The nanobody covered a surface of a Rieske 2Fe-2S domain-containing protein where aromatic side chains, spread over a strand and a neighbouring loop, lie beside a glutamate on a helix. All structures and binding effects here were computed rather than measured, and the predictions may be mistaken.

Target sequence: MAQWYRVASVGDVGEGAAIAVKAGFAQIALYKSSGQFYAIDGVCAHKGGPMGEGFVQDGCATCPWHGWQYDLQTGACATTPGVKLKSYAVKVEGNEVFVEV

Starting nanobody, numbered sequentially rather than by an antibody scheme: QVQLVESGGGLVQPGGSLRLSCAASGFIIKNGHTSWVRQAPGEGFEWVSSIGPDNETYDGDSAKGRFTTSRDDAKNTLYLQMSNLQPEDTGVYYCATTDKTGGLRRRTSWGQGTQVTVSS

Folding the sequences together gives this model.
């Protein structure tokens, strides 16, 4: 069953940056881009690189290991079409960021 | 404490070359993944290249054919040899590393950056 998890404060992620967070058992990368937050799977589909230690490049979540890029909204891999990371709904209430898992 | 110190930046004319260094301390650079990342003025980050524990290098589109990433394990230092530099390569160049295997367990350590300016 889906649940909302508080994962961060609004100020924890800078523009174009990422942090690693947990929502229940899910390992998630949380990004801020153009003032909005996005959440995708925290483990890169390539070789398991840490997405939450990466950043936003050209509107994509970018893995710091090999530069694989994923659409922030959908998780679709721009680097290798047909590959996708799960994306998660995000909401902000007050100063808190929540992710639905 | 993990520290990364970039050096070797400077002012260079279009077509020129620079070699950047990233000296690491507080961890052994060959045991993890280390990347070059750059940021042009007013722009977001761009992944330039990386090297992993298997000594394989990976290049971003902007680096292919022009930049070579290497590592000197005895000096615990990462290098970026840049050639045929163009004004679009102007920015602050950072090295960044994780000191463990993959996953979401560690913060990336970043250096303070070294400025590269390509201008006539």
């Amino acid at each position: 069953m889906a649940q909302w998890y508080r994962v961060a404060s609004v100020g924890d992620v800078g523009e174009g940056a990422a942090i690693a967070v947990k929502a229940g058992f899910a390992q998630i990368a949380l990004y801020k881009s153009s003032g909005q937050f996005y959440a995708i799977d925290g483990v890169c589909a390539h070789k398991g690189g840490p997405m939450g230690e990466g950043f936003v490049q050209d509107g994509c979540a970018t893995c710091p290991w090999h530069g694989w890029q994923y659409d922030l909204q959908t998780g679709a891999c721009a680097t290798t079409p047909g590959v996708k990371l799960k994306s998660y709904a995000v909401k902000v209430e007050g100063n808190e960021v929540f992710v639905e898992v | 404490q993990v520290q990364l110190v970039e050096s070797g930046g400077g002012l260079v004319q279009p077509g020129g070359s620079l070699r950047l260094s990233c000296a690491a301390s507080g961890f052994i650079i060959k045991n993890g993944h280390t990347s070059w990342v750059r940021q042009a003025p007013g722009e977001g980050f761009e992944w330039v290249s990386s090297i992993g524990p298997d000594n394989e290098t990976y290049d971003g589109d902007s680096a292919k054919g022009r930049f070579t990433t290497s590592r000197d394990d005895a000096k615990n230092t990462l290098y970026l040899q840049m050639s045929n530099l163009q004004p679009e390569d102007t920015g602050v160049y950072y090295c960044a590393t994780t000191d463990k295997t993959g996953g979401l367990r560690r913060r990336t350590s970043w250096g303070q950056g070294t400025q590269v300016t390509v201008s006539s």

At the start, framework residues V37, F45, W47 and W110 gathered around the target's F55. The binder's H33, S35, S50 and Y58 met the target's P64–H66 loop, while T98 and T108 in CDR3 reached the target's E53. Each round tested a substitution against the incumbent, the best design so far.

## Round 1: H33F

H33F in CDR1 brought a predicted loss. Histidine had rested against the target's W65, but phenylalanine left the complex without a reliable pose. A wholly nonpolar ring may suit this site poorly.

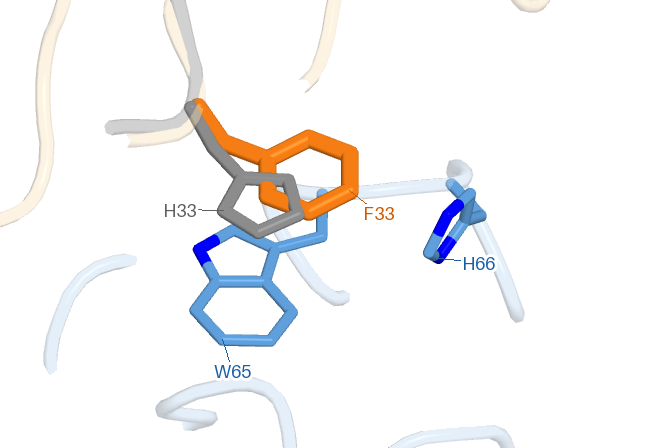
H33F beside target W65 and H66, with the old side chain gray, the new one orange and target residues blue. In every panel, a dashed line is a polar contact in that particular model; the text follows the consensus of the predictions, so the two can differ.

## Round 2: G102K

With G102K in CDR3, predicted binding was weaker. Glycine had made no lasting target contact, yet the lysine variant could not be placed confidently. The loop may need glycine's backbone freedom or small size.

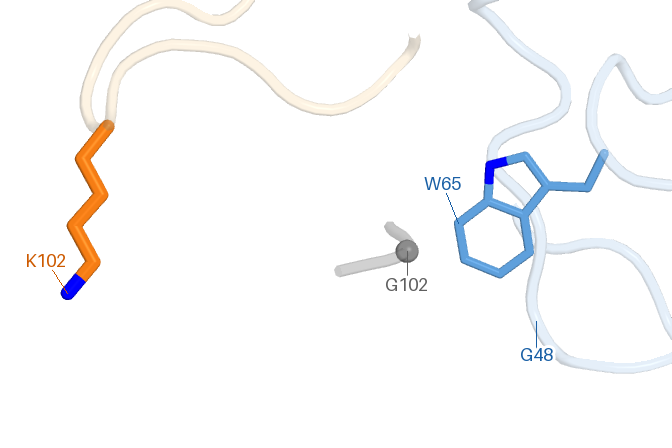
G102K laid onto the earlier pose, with target G48 and W65.

## Round 3: L104T

L104T in CDR3 left predicted binding essentially unchanged. Both side chains only grazed the target's A20. The binder's T108 added a hydrogen bond from its backbone to target E53, but the incumbent stayed.

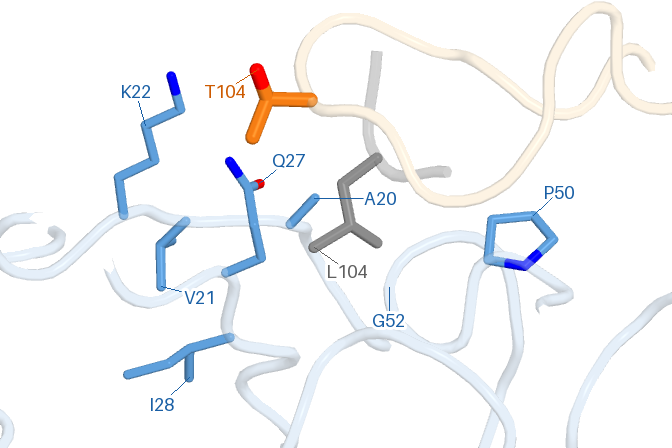
L104T with target residues including A20, K22 and Q27.

## Round 4: G102A

G102A gave a predicted loss. As with lysine, replacing a glycine that had no regular contact made the pose uncertain. That a methyl group sufficed suggested a constraint on loop shape or space rather than charge.

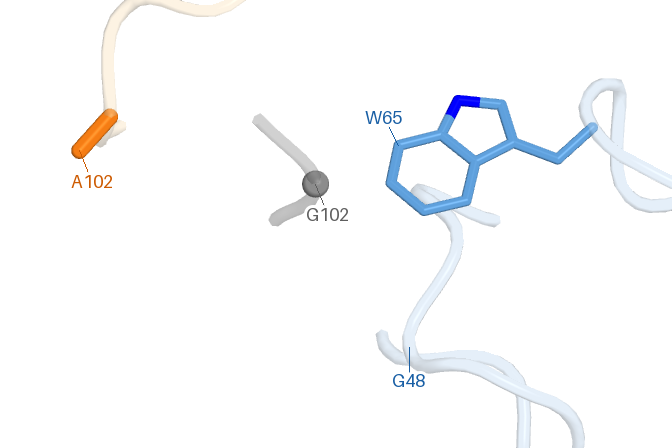
G102A on the earlier pose, near target G48 and W65.

## Round 5: H33Y

Predicted binding held level with H33Y. Tyrosine kept the contact with target W65 and added packing and a hydrogen bond to target H66, while binder S50 gained a bond to the target's P64 backbone. The hydroxyl may explain why tyrosine was tolerated where phenylalanine was not. The incumbent kept histidine.

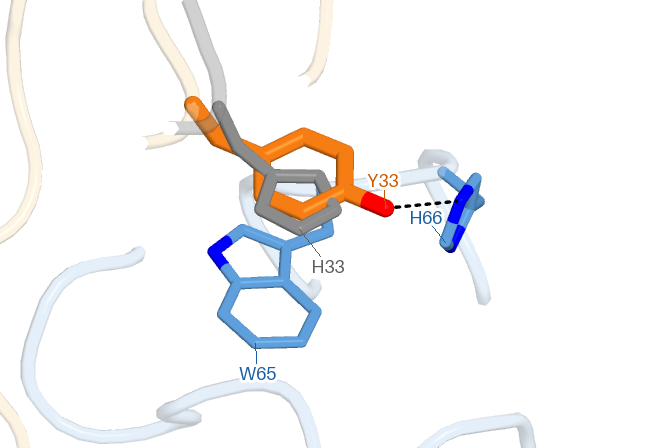
H33Y next to target W65 and H66.

## Round 6: L104Y

L104Y made no appreciable difference to predicted binding. Leucine's glancing contact with target A20 disappeared, and the larger ring found no stable partner. Leucine stayed, though it apparently contributed little.

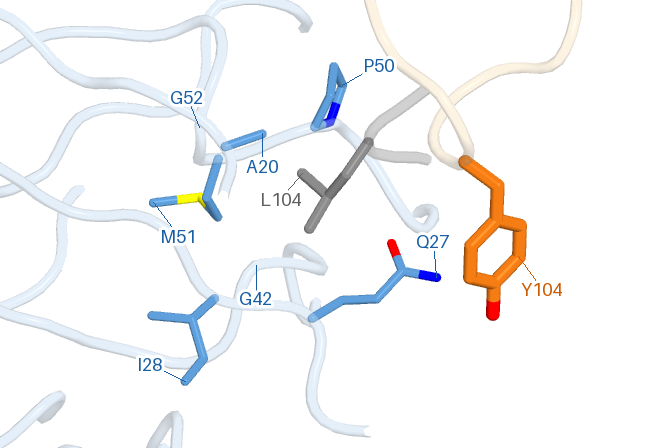
L104Y with target residues including A20, Q27 and P50.

## Round 7: G102E

Predicted binding weakened with G102E. Glutamate, replacing a glycine with no persistent contact, yielded no dependable pose. Opposite charges had now fared alike, again pointing to the binder loop's geometry.

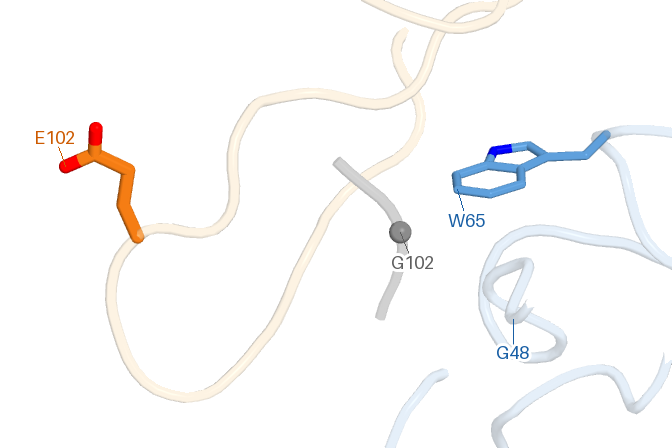
G102E overlaid on the earlier pose, with target G48 and W65.

## Round 8: R107I

R107I in CDR3 produced a predicted loss. Arginine had only brushed target E53, but with isoleucine the binder's placement became uncertain. So faint a contact hardly explained this; longer-range attraction to the glutamate may have mattered.

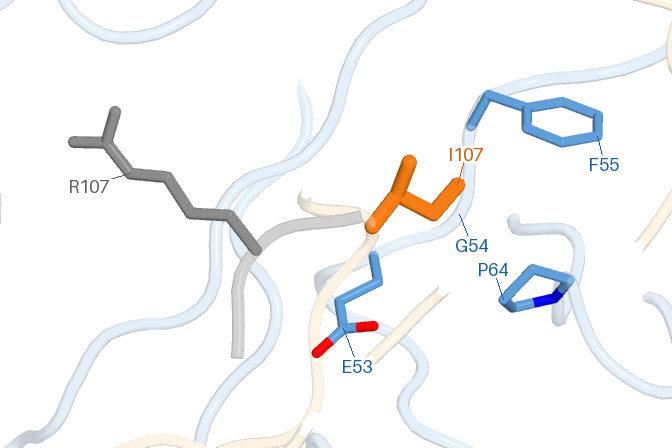
R107I on the earlier pose, near target E53, G54, F55 and P64.

## Round 9: S50T

For S50T in CDR2, predicted binding was weaker. Serine had hydrogen-bonded to the backbone of target W65, whereas threonine gave no trustworthy pose. Since the hydroxyl was retained, the added methyl probably crowded a tight site.

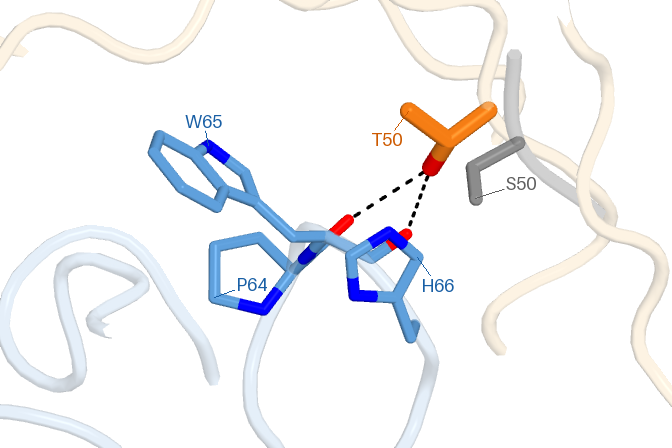
S50T beside target P64, W65 and H66.

## Round 10: G102H

G102H resulted in a predicted loss. Histidine, too, left the pose unresolved. Small, charged and aromatic replacements had all done so, suggesting that glycine supported the interface through CDR3's shape, without a steady contact of its own.

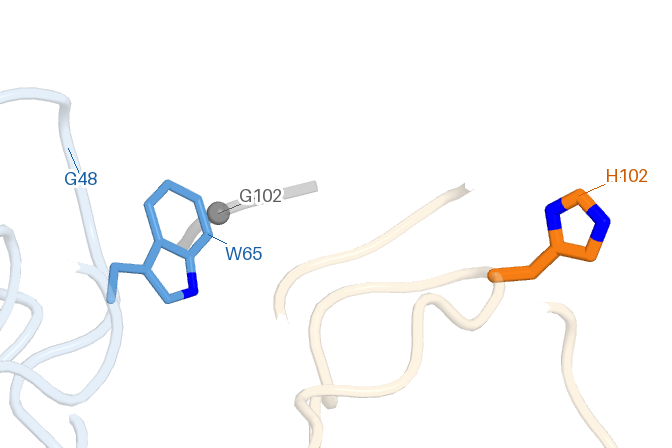
G102H laid onto the earlier pose, alongside target G48 and W65.

## Round 11: R106W

R106W in CDR3 brought a large predicted gain. Arginine had scarcely reached target E53; tryptophan packed against the target's P50, E53 and W65, and the binder's pose shifted. The broad indole ring likely covered the proline and aromatic surfaces better than a flexible, charged chain could. This variant became the incumbent.

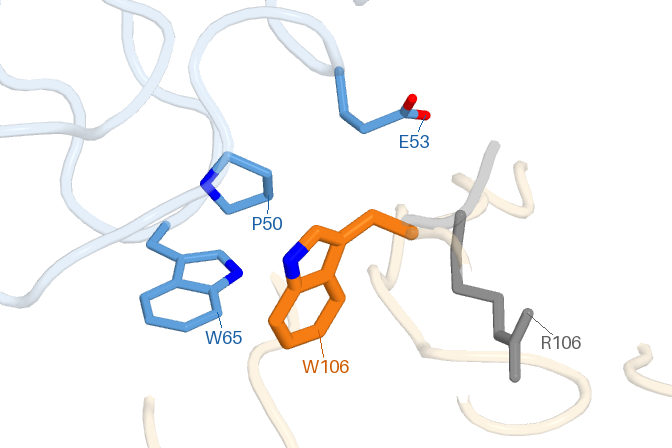
R106W with target P50, E53 and W65.

## Round 12: L104D

With L104D, predicted binding was stronger. In the shifted pose leucine had no consistent contact, whereas aspartate formed a salt bridge with target K22 and both hydrogen-bonded to and packed against target Q27. A carboxylate suits these positively charged and polar neighbours. D104 was carried forward with W106.

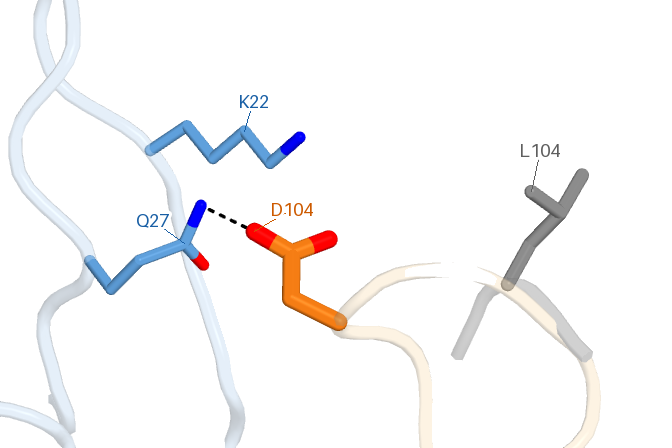
L104D with target K22 and Q27, the old binder laid onto the new pose.

## Round 13: D54K

D54K in CDR2 led to a predicted loss. Neither residue held a steady target contact, so direct interactions did not explain it. The target's K47 lay nearby, however, and may have disfavored another positive charge.

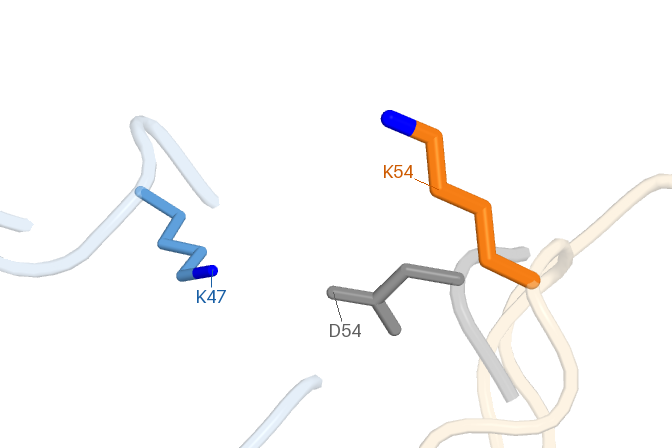
D54K near target K47.

## Round 14: D104S

Predicted binding was weaker after D104S. Serine lost the salt bridge to target K22 and the contacts with target Q27. Polarity alone seemed insufficient without aspartate's charge and reach, and D104 remained.

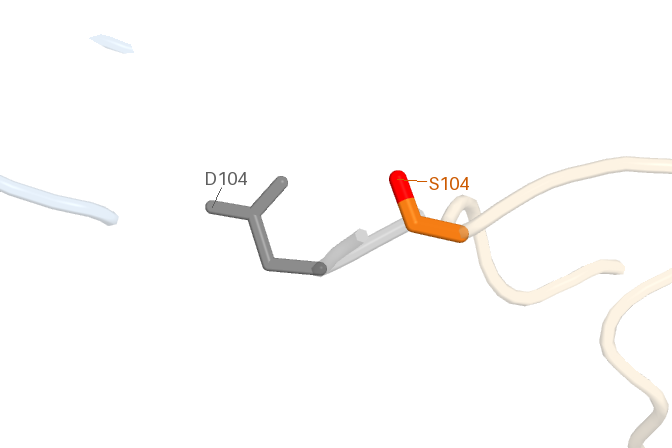
D104S, the old binder laid onto the new pose, with no target residue close enough to be drawn.

## Round 15: T108S

T108S in CDR3 gave a predicted gain. Serine preserved threonine's backbone and side-chain hydrogen bonds to target E53 and also packed against it, while binder T98 regained its packing on the same glutamate. Removing the methyl may have let the loop settle closer. S108 joined the incumbent.

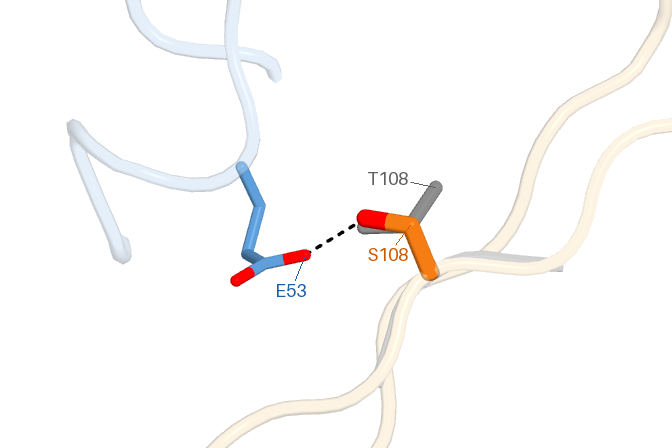
T108S beside target E53.

## Round 16: H33W

H33W caused a large predicted loss. Tryptophan kept the packing on target W65 and extended it to target H66, and binder S50 gained a bond to the target's P64 backbone. These added contacts did not account for the result. The double ring may have been too bulky to fit without strain, so histidine stayed.

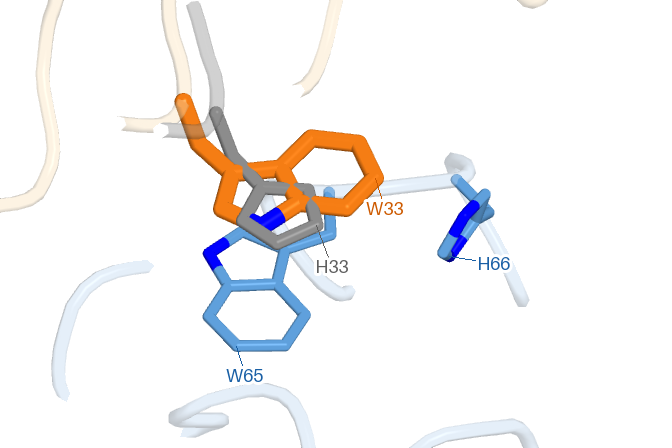
H33W against target W65 and H66.

## Round 17: S50A

Predicted binding grew stronger with S50A. Alanine gave up serine's hydrogen bond to the target's W65 backbone and only skimmed that residue. However, the binder's W47 gained packing on target P64 and W65, plus a hydrogen bond to the P64 backbone. Together with the threonine result, this suggested that room mattered more here than a hydroxyl. A50 was kept.

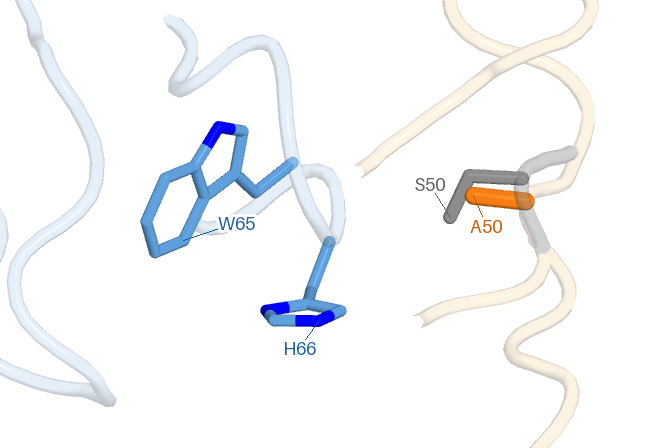
S50A near target W65 and H66.

## The resulting design

The best design combined S50A, L104D, R106W and T108S. Its interface was modelled with confidence, and its predicted binding was far stronger than that of the starting nanobody.

Final sequence: QVQLVESGGGLVQPGGSLRLSCAASGFIIKNGHTSWVRQAPGEGFEWVSAIGPDNETYDGDSAKGRFTTSRDDAKNTLYLQMSNLQPEDTGVYYCATTDKTGGDRWRSSWGQGTQVTVSS

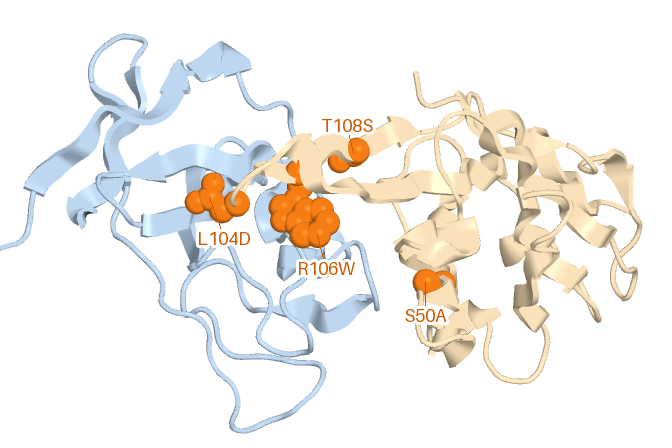
The whole final complex, target pale blue and binder pale orange, with side chains that differ from the start as orange spheres.

## What this target wants

The predictions favor a hydrophobic framework cluster of V37, F45, W47 and W110 around the target's F55, with binder E46 and W47 also meeting target Q57. Binder H33, S35, W47 and Y58 hold the target's P64–H66 loop. Of these interface positions, only 33 was varied, and it accepted histidine or tyrosine. Alanine at binder position 50 appears to leave W47 room to engage that loop.

In CDR3, the models favor a broad aromatic at 106, across target P50, E53 and W65, and a small hydroxyl side chain at 108, alongside T98, against target E53. They also favor acidic residues facing the target's lysines: D104 paired with K22, and D54, which formed a salt bridge with target K47 in the final model.

The predictions argue against phenylalanine and especially tryptophan at binder position 33, threonine at 50, lysine at 54 and serine in place of D104. They also favor keeping G102 and R107, since every replacement tried there unsettled the modelled pose even though both residues made little direct contact with the target.